# An antibody Fv against a helical surface of antibiotic biosynthesis monooxygenase

The binder covered a largely helical surface of an actinomycete antibiotic biosynthesis monooxygenase, together with neighbouring loops and strand residues. All structures and outcomes here were computed, so experiments might show different effects on binding.

Target sequence: MALNNGTLIHLVAREGKQDEVAAILGEALGSVARDPQTATWYAYRITNTEFGIFGSSESKVPLGQDGHRVLTRLSDDLLAHAPSVQSFDVLASKV

Starting Fv: VH: QVQLVQSGAEVKKPGSSVKVSCKASGGTFLMMDIHWVRQAPGQGLEWMGIIYPLVGDTYYNQRFKGRVTITADESTSTAYMELSSLRSEDTAVYYCARNGERKGVATRSAVWGQGTLVTVSS VL: DIVMTQTPLSLSVTPGQPASISCRSSQSLVDSQGDSLLHWYLQKPGQSPQLLIYEASNRASGVPDRFSGSGSGTDFTLKISRVEAEDVGVYYCMQDLEYPYTFGQGTKLEIK

Predicted complex (target, then binder):
Amino acid sequence: MALNNGTLIHLVAREGKQDEVAAILGEALGSVARDPQTATWYAYRITNTEFGIFGSSESKVPLGQDGHRVLTRLSDDLLAHAPSVQSFDVLASKV
Amino acid sequence: QVQLVQSGAEVKKPGSSVKVSCKASGGTFLMMDIHWVRQAPGQGLEWMGIIYPLVGDTYYNQRFKGRVTITADESTSTAYMELSSLRSEDTAVYYCARNGERKGVATRSAVWGQGTLVTVSS
Amino acid sequence: DIVMTQTPLSLSVTPGQPASISCRSSQSLVDSQGDSLLHWYLQKPGQSPQLLIYEASNRASGVPDRFSGSGSGTDFTLKISRVEAEDVGVYYCMQDLEYPYTFGQGTKLEIK
């Protein structure tokens, strides 16, 4: 099983909404962990208002169904602007 | 308020393809989940697939076995559904939709396009 | 695929009387958070479907309180406490727990 596809998402919370964004991301693990297409998934906080999502999998859809459900909860009201997205090939990984 | 406006009705011959557009307004297109659902005359609703424009990920109902392609164009806030190798049983109204109210998003209304009749006849 | 079975498929109701529609799924619709991912839609004649009830029991915005949903797991019910003329149409249950998303066959509601 090779984790060769990845997605990196950068999120900036709107002023005063950062704790709500953190809560939504913190709740995501249970849903994402049940998605067979998502092998590795991290949601993380970078600064007070900046967050990220990293997903990787064998498939071309590293975030999976439940990862996308989490993203749809991050409405315009919560984010300062549209997220940035990078897709990448995973060259190496270690568990 | 989000609106989804679809392209007009089409008449197609068997074996050809159709591409239906779905233009979004009044919201942030990249953050939408755009579904495609069809309804044959006198029949129920059938889910065809979904696109998440932010990442470009798609999922398809395997019943269509690769005949369906769903795409999104951020610059025009438009999603597309293309159905290839058309058969007479593909005659239906095709809807695009965005999911609405769910846990954590109770203020986001569900939105459906007006539907696009595609008629496949020889 | 999760099969959604509605009963009855057709319902004729005197105005002012209650109506009840059942939806049964072939497997549990409970997600990891304990929520049932079962939704009810109404398609009025000549219109696109509209959401009535989300996650088994929550009324969507603008839906009259005469509509209520109940159930969990595999058995769900939509109730209309007093049917009105504008309630005519086809009612669908739908699951979005796993792909492909599936609808019930529909229940046509008519006024006697």
């Amino acid at each position: 099983m090779a984790l060769n596809n990845g997605t990196l998402i950068h999120l900036v919370a709107r002023e005063g909404k950062q704790d709500e964004v953190a809560a939504i991301l913190g709740e995501a693990l249970g849903s994402v962990a049940r998605d067979p297409q998502t092998a590795t998934w991290y949601a993380y906080r970078i600064t007070n208002t900046e967050f990220g999502i990293f997903g990787s999998s064998e498939s071309k859809v590293p975030l999976g169904q439940d990862g996308h459900r989490v993203l749809t909860r991050l409405s315009d009201d919560l984010l300062a602007h549209a997220p940035s997205v990078q897709s990448f090939d995973v060259l190496a990984s270690k568990v | 308020q989000v609106q989804l406006v679809q392209s007009g009705a089409e008449v197609k011959k068997p074996g050809s393809s159709v591409k239906v557009s779905c233009k979004a307004s009044g919201g942030t297109f990249l953050m939408m989940d755009i579904h495609w659902v069809r309804q044959a005359p006198g029949q129920g609703l059938e889910w065809m697939g979904i696109i998440y424009p932010l990442v470009g990920d798609t999922y398809y109902n395997q019943r269509f076995k690769g005949r369906v392609t769903i795409t999104a164009d951020e610059s025009t806030s438009t999603a597309y559904m293309e159905l290839s190798s058309l058969r007479s049983e593909d005659t239906a109204v095709y809807y695009c939709a965005r999911n609405g109210e769910r846990k954590g998003v109770a203020t986001r209304s569900a939105v459906w396009g007006q539907g696009t009749l595609v008629t496949v006849s020889s | 695929d999760i099969v959604m079975t509605q009963t009855p498929l057709s319902l004729s109701v005197t105005p002012g009387q209650p109506a009840s529609i059942s939806c049964r799924s072939s497997q549990s619709l409970v997600d990891s958070q304990g929520d049932s991912l079962l939704h009810w839609y109404l398609q009025k004649p000549g219109q696109s479907p509209q959401l009535l009830i989300y996650e088994a029991s929550n009324r969507a915005s603008g839906v009259p309180d005469r509509f209520s949903g109940s159930g969990s797991g595999t058995d769900f019910t939509l109730k209309i406490s007093r049917v009105e003329a504008e309630d005519v149409g086809v009612y669908y249950c739908m699951q979005d727990l796993e792909y492909p998303y599936t609808f019930g066959q529909g229940t046509k509601l008519e006024i006697k």

Numbering is sequential along each chain. Binder residues carry H: (heavy) or L: (light), and target residues have no prefix. Each variant was built on and compared with the baseline, the best design at that point, which changed only where stated.

## Heavy-chain loops around His68 and Thr72

The first variant combined H:Tyr52Gln with H:Val105Gln and ranked worse than the starting design. H:Tyr52 in CDR-H2 had rested against His68 and Thr72, whereas H:Val105 in CDR-H3 had only grazed Arg73. The variant could not be placed reliably on the target. Loss of the aromatic surface was a plausible cause, but neither mutation was tested alone.

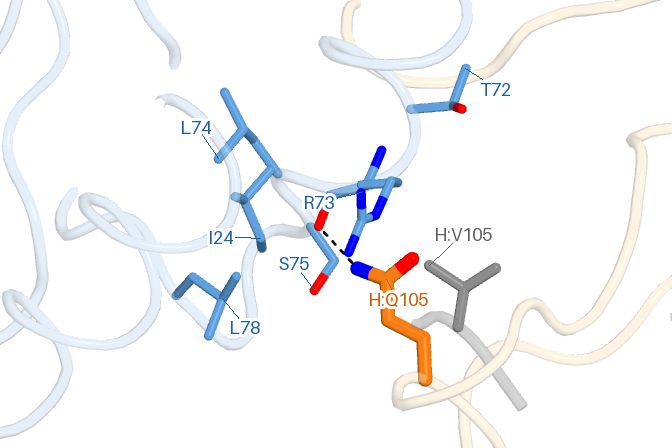
H:Val105Gln is shown near Thr72, Arg73 and Leu74, with the old side chain gray, the new one orange and target residues blue. Dashes in these pictures mark polar contacts in a single prediction; the discussion ignores those that don't recur across predictions.

H:Leu30Thr with H:Asp33Glu, both in CDR-H1, left the ranking about the same. Threonine brushed Ala82 as leucine had, and glutamate preserved both the negative charge of aspartate and its contact with Thr72.

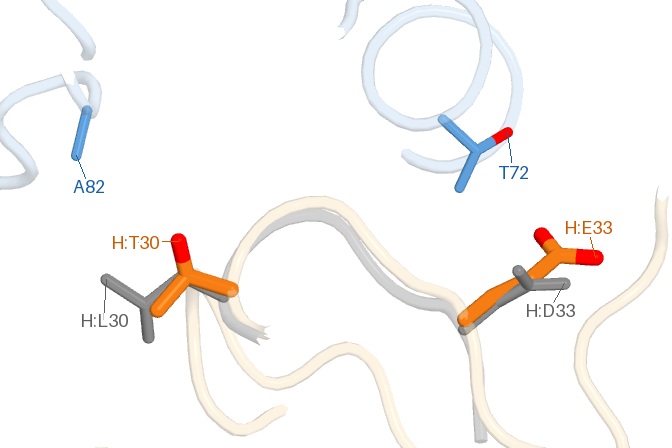
H:Asp33Glu and H:Leu30Thr are shown with Thr72 and Ala82.

H:Met31Leu with H:Tyr59Ala ranked better and became the baseline. In CDR-H1, the branched leucine kept methionine's contacts with Leu74 and Pro83 and added Ser75 and Leu79. In CDR-H2, alanine gave up tyrosine's packing against Val61 and His68 and its hydrogen bond to the Gln65 backbone, while H:Leu54 shifted from Val85 to Ile9. Fuller coverage of the hydrophobic patch may have outweighed the losses in this background.

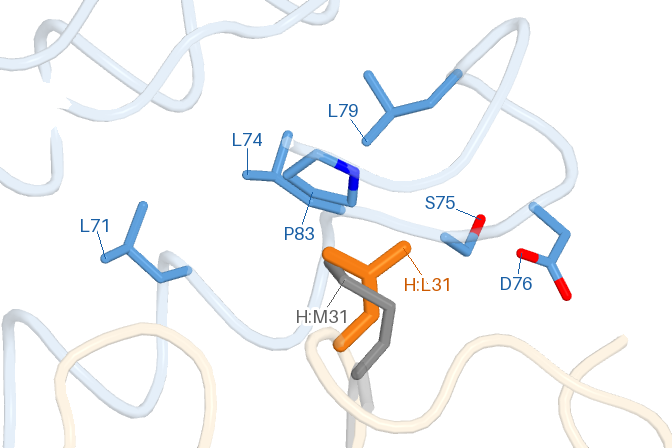
H:Met31Leu is shown among Leu74, Ser75, Leu79 and Pro83.

Pairing H:Asp33Ser with H:Glu101Gln was expected to reduce affinity. The smaller serine scarcely reached Thr72, against which aspartate had packed. Neither H:Glu101 nor its replacement in CDR-H3 made a persistent target contact.

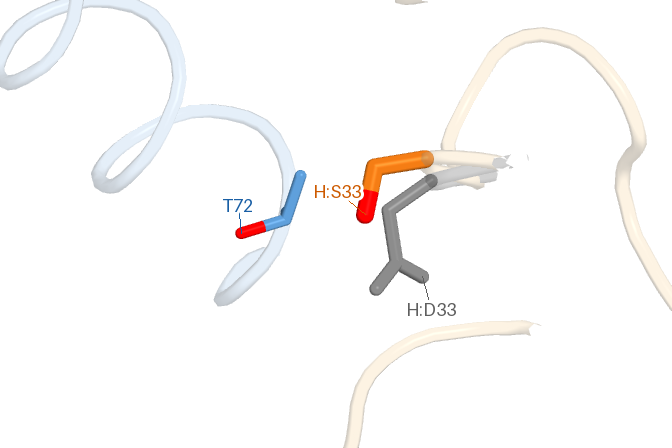
H:Asp33Ser is shown beside Thr72.

## Arg69 and the adjoining helical surface

L:Leu37Arg in CDR-L1 made no appreciable difference to the ranking. Leucine had only skimmed Arg69, whereas arginine packed against it and brought two positive charges together. Elsewhere, H:Arg102 moved away from Arg69, and CDR-H3 lost contacts with Thr72 and Arg73. These effects may have cancelled.

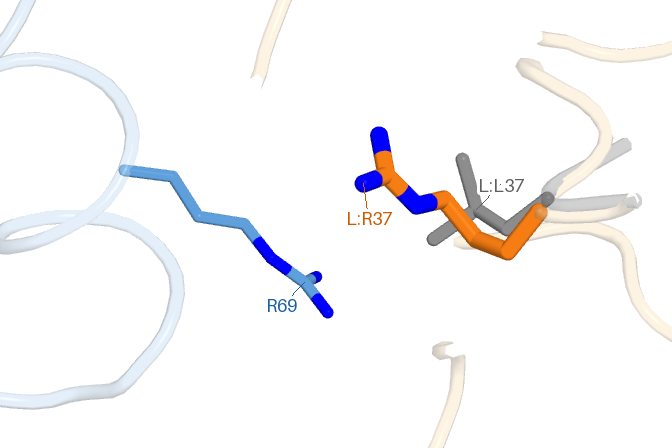
L:Leu37Arg is shown beside Arg69, with the old binder superimposed on the new pose.

The reversion H:Ala59Tyr ranked level with the baseline. Where alanine had no lasting contact, tyrosine lay against Pro62 and His68 and hydrogen-bonded to the Gly64 backbone. The ring therefore seemed dispensable, pointing to H:Leu31 as the likelier source of the earlier gain.

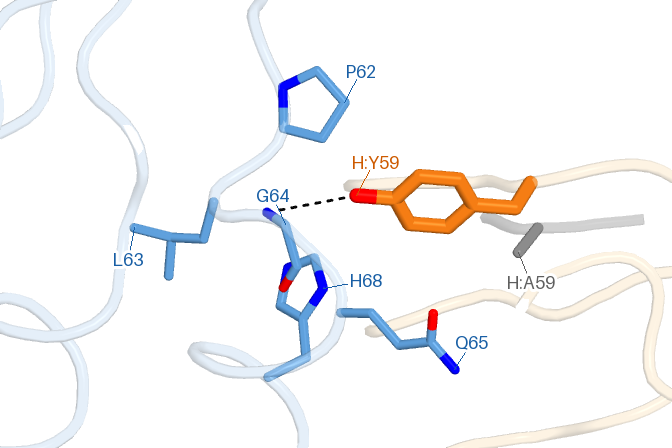
H:Ala59Tyr is shown with Pro62, Gly64 and His68.

On its own, H:Asp33Ser ranked worse. Packing against Thr72 again dwindled to a marginal contact. Because glutamate had been tolerated, this position appeared to need more reach than serine offered, a negative charge, or both.

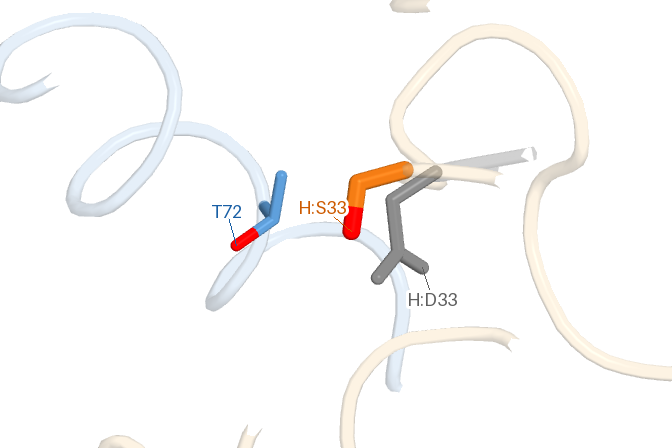
The single mutation H:Asp33Ser is shown with Thr72.

## Hydrophobic patches at Leu63 and Leu74

H:Val55Leu with H:Ala59Tyr was expected to leave affinity essentially unchanged. Valine in CDR-H2 had made glancing contacts with Ile9, His68 and Leu71. The longer leucine reached Leu63, and its backbone hydrogen-bonded to Lys60, while tyrosine only brushed Gly64 and Gln65. H:Leu54 lost its packing against Pro83, possibly offsetting the additions.

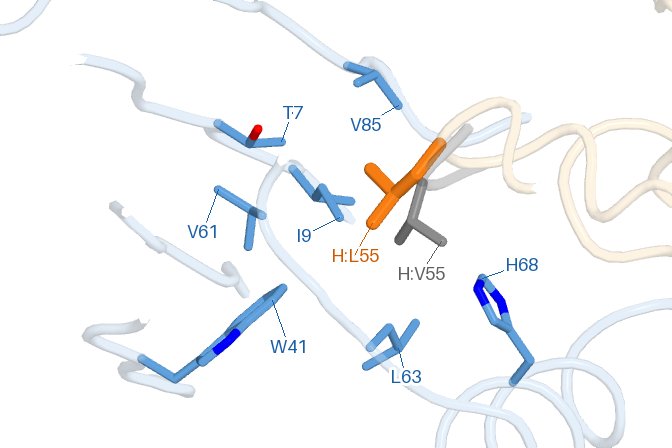
H:Val55Leu is shown among Ile9, Val61, Leu63 and His68.

The variant carrying H:Leu31Met and L:Gln33Asp ranked worse. Methionine retained Leu74, Leu79 and Pro83 but lost Ser75. In CDR-L1, aspartate replaced a faint contact with Glu27 by a hydrogen bond to the target's Ser31. Either the lost packing or the cost of desolvating a new charge could have been responsible.

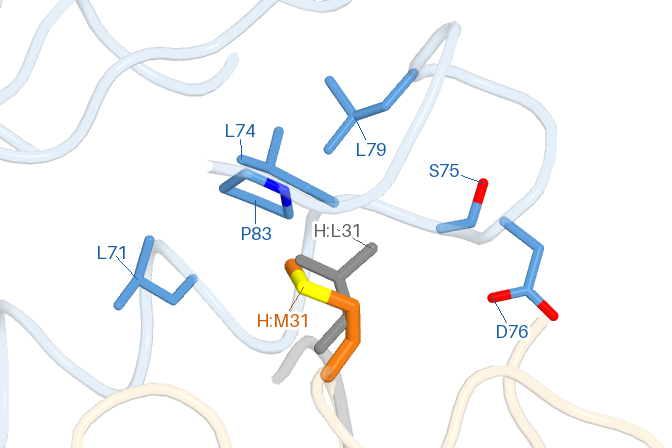
H:Leu31Met is shown with Leu74, Ser75, Leu79 and Pro83.

Together, H:Val55Leu and L:Leu37Arg were expected to enhance affinity, and both were carried forward. H:Leu55 settled against Leu63 and His68, replacing valine's tenuous contacts, while L:Arg37 again lay near the like-charged Arg69. H:Asp57 gained a salt bridge with Lys60, and H:Thr28 exchanged its hydrogen bond to Asp76 for a main-chain bond with Ser75. Each mutation had already appeared in a neutral variant, so the benefit may have depended on their combination.

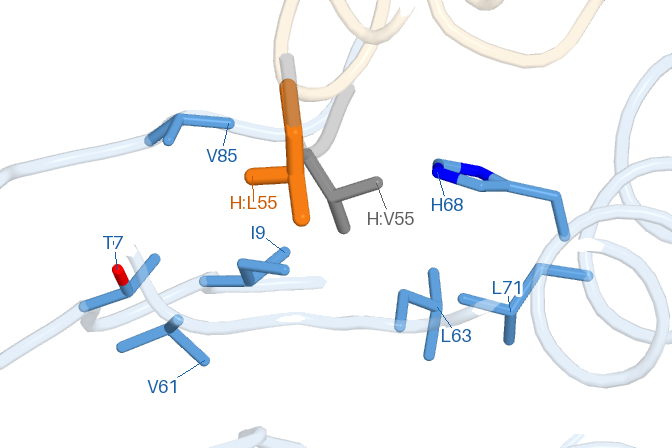
H:Val55Leu is shown with Ile9, Leu63, His68 and Leu71.

## The stretch from Ser75 to Pro83

Introducing H:Gly27Leu and H:Glu101Arg gave a design that ranked worse than the new baseline. In CDR-H1, glycine had hardly met Ser75 and Asp76, whereas leucine packed against Asp76 and His81. However, H:Thr28 lost its main-chain bond with Ser75, and H:Leu31 lost its packing there. H:Arg101 also traded glutamate's contact with Arg73 for a position near Arg69. Loop displacement and charge repulsion were both plausible causes.

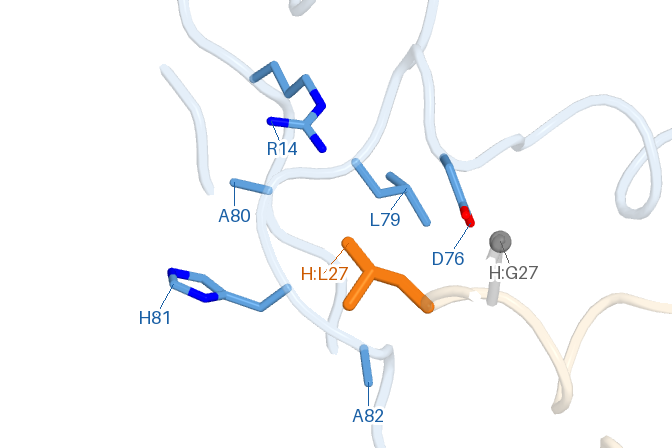
H:Gly27Leu is shown near Asp76 and His81, with the old binder superimposed on the new pose.

H:Leu31Met with H:Arg108Ala ranked about the same as the baseline. Methionine matched leucine's contacts with Leu71, Leu74, Ser75 and Pro83. In CDR-H3, alanine removed only the light contact that arginine had made with Ser75 and Asp76.

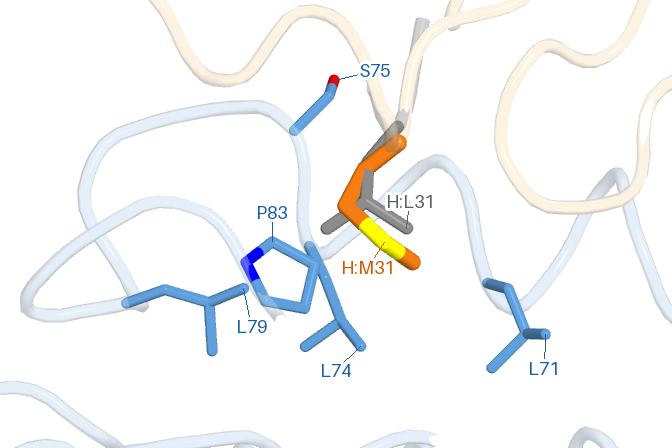
H:Leu31Met is shown among Leu71, Leu74, Ser75 and Pro83.

Retested in this background, H:Ala59Tyr again had little effect on the ranking. Tyrosine just reached Gly64 and Gln65, where alanine had made no stable contact, and H:Glu101 gained packing against Arg69. The larger side chain still offered no evident advantage.

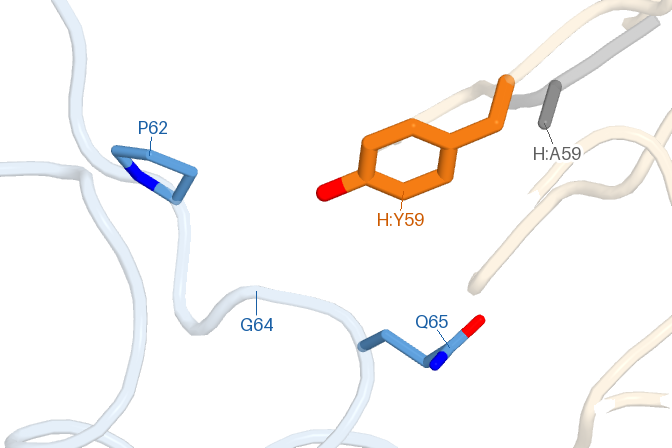
H:Ala59Tyr is shown near Pro62, Gly64 and Gln65.

H:Leu30Ile combined with L:Arg37Asp was expected to reduce affinity. Isoleucine kept leucine's contact with Pro83, and aspartate turned the like-charge pairing with Arg69 into a salt bridge. These contacts did not explain the result, which cautioned against judging a design by charge complementarity alone.

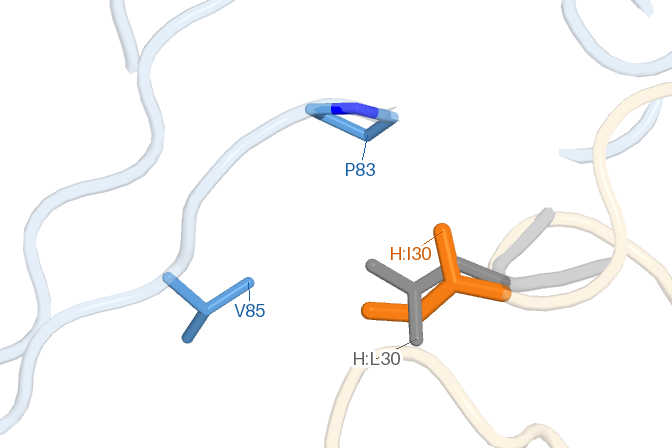
H:Leu30Ile is shown with Pro83 and Val85.

With H:Leu30Phe and H:Arg98His, the design ranked worse. Phenylalanine extended the packing from Pro83 to Val85. In CDR-H3, however, arginine had hydrogen-bonded to Ser75 and formed a salt bridge with Asp76, while the shorter, mostly neutral histidine merely grazed Ser75. New salt bridges from H:Arg102 to Asp76 and H:Lys103 to Glu27 apparently did not compensate. Loss of H:Arg98 was a likely cause, although a cost from the bulky phenylalanine could not be excluded.

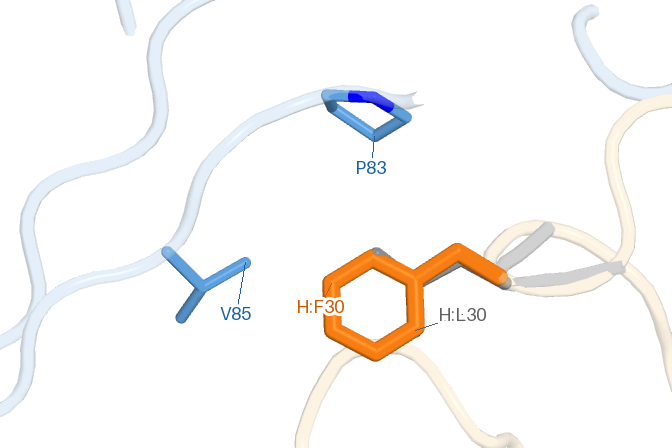
H:Leu30Phe is shown beside Pro83 and Val85.

H:Leu31Met alone ranked better and was retained. Both side chains contacted Leu71, Leu74, Ser75 and Pro83, and H:Thr28 lost its packing against Ala82, so the contacts gave no clear explanation. Flexible methionine may have fitted the patch more comfortably once H:Leu55 and L:Arg37 were present. The result also suggested that H:Arg108Ala had masked this benefit earlier.

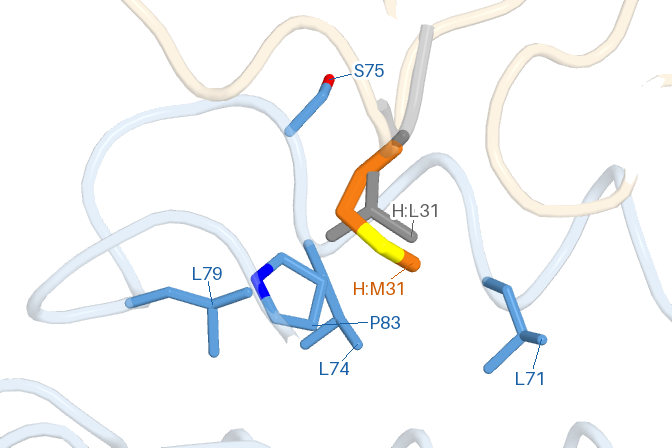
The single mutation H:Leu31Met is shown with Leu71, Leu74, Ser75 and Pro83.

## The interface as a whole

That last variant was the best overall. It ranked far better than the starting design, and its interface was predicted with confidence. With H:Met31 restored, it differed from the start by H:Val55Leu, H:Tyr59Ala and L:Leu37Arg.

Final Fv: VH: QVQLVQSGAEVKKPGSSVKVSCKASGGTFLMMDIHWVRQAPGQGLEWMGIIYPLLGDTAYNQRFKGRVTITADESTSTAYMELSSLRSEDTAVYYCARNGERKGVATRSAVWGQGTLVTVSS VL: DIVMTQTPLSLSVTPGQPASISCRSSQSLVDSQGDSRLHWYLQKPGQSPQLLIYEASNRASGVPDRFSGSGSGTDFTLKISRVEAEDVGVYYCMQDLEYPYTFGQGTKLEIK

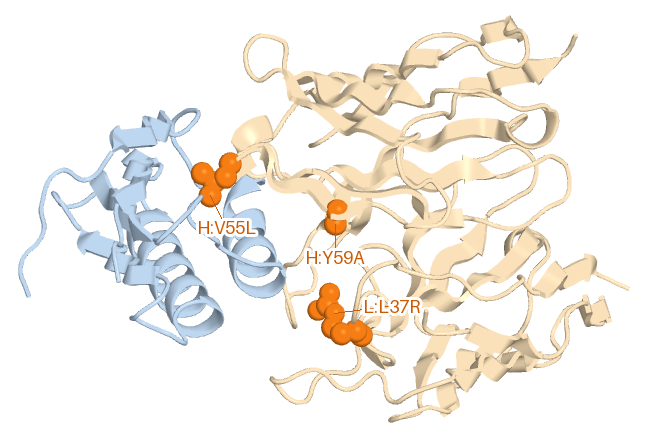
The final complex is shown with the target pale blue, the binder pale orange and side chains that differ from the start as orange spheres.

The predictions favored hydrophobic side chains on two patches: H:Met31 against Leu71, Leu74 and Pro83, and H:Leu55 against Leu63 and His68, with H:Leu54 nearby on Ile9. The choice between methionine and leucine at H:31 appeared to depend on the background, and H:Leu55 was favored in combination with L:Arg37. Between the patches, the best design kept aromatic H:Tyr52 on His68 and Thr72, and acidic H:Asp33 on Thr72.

Polar contacts surrounded this core. H:Asp57 paired with Lys60, H:Arg98 with Asp76 and L:Asp96 with Arg69, while the H:Thr28 backbone bonded to Ser75, and L:Tyr99 and L:Tyr101 covered Gln65. Either alanine or tyrosine served at H:59.

The predictions disfavored serine at H:33. Less certainly, because the evidence came from paired mutations, they argued against replacing H:Tyr52, H:Arg98 or H:Arg108, enlarging H:Gly27, or placing isoleucine or phenylalanine at H:30, arginine at H:101, or aspartate at L:33 or L:37.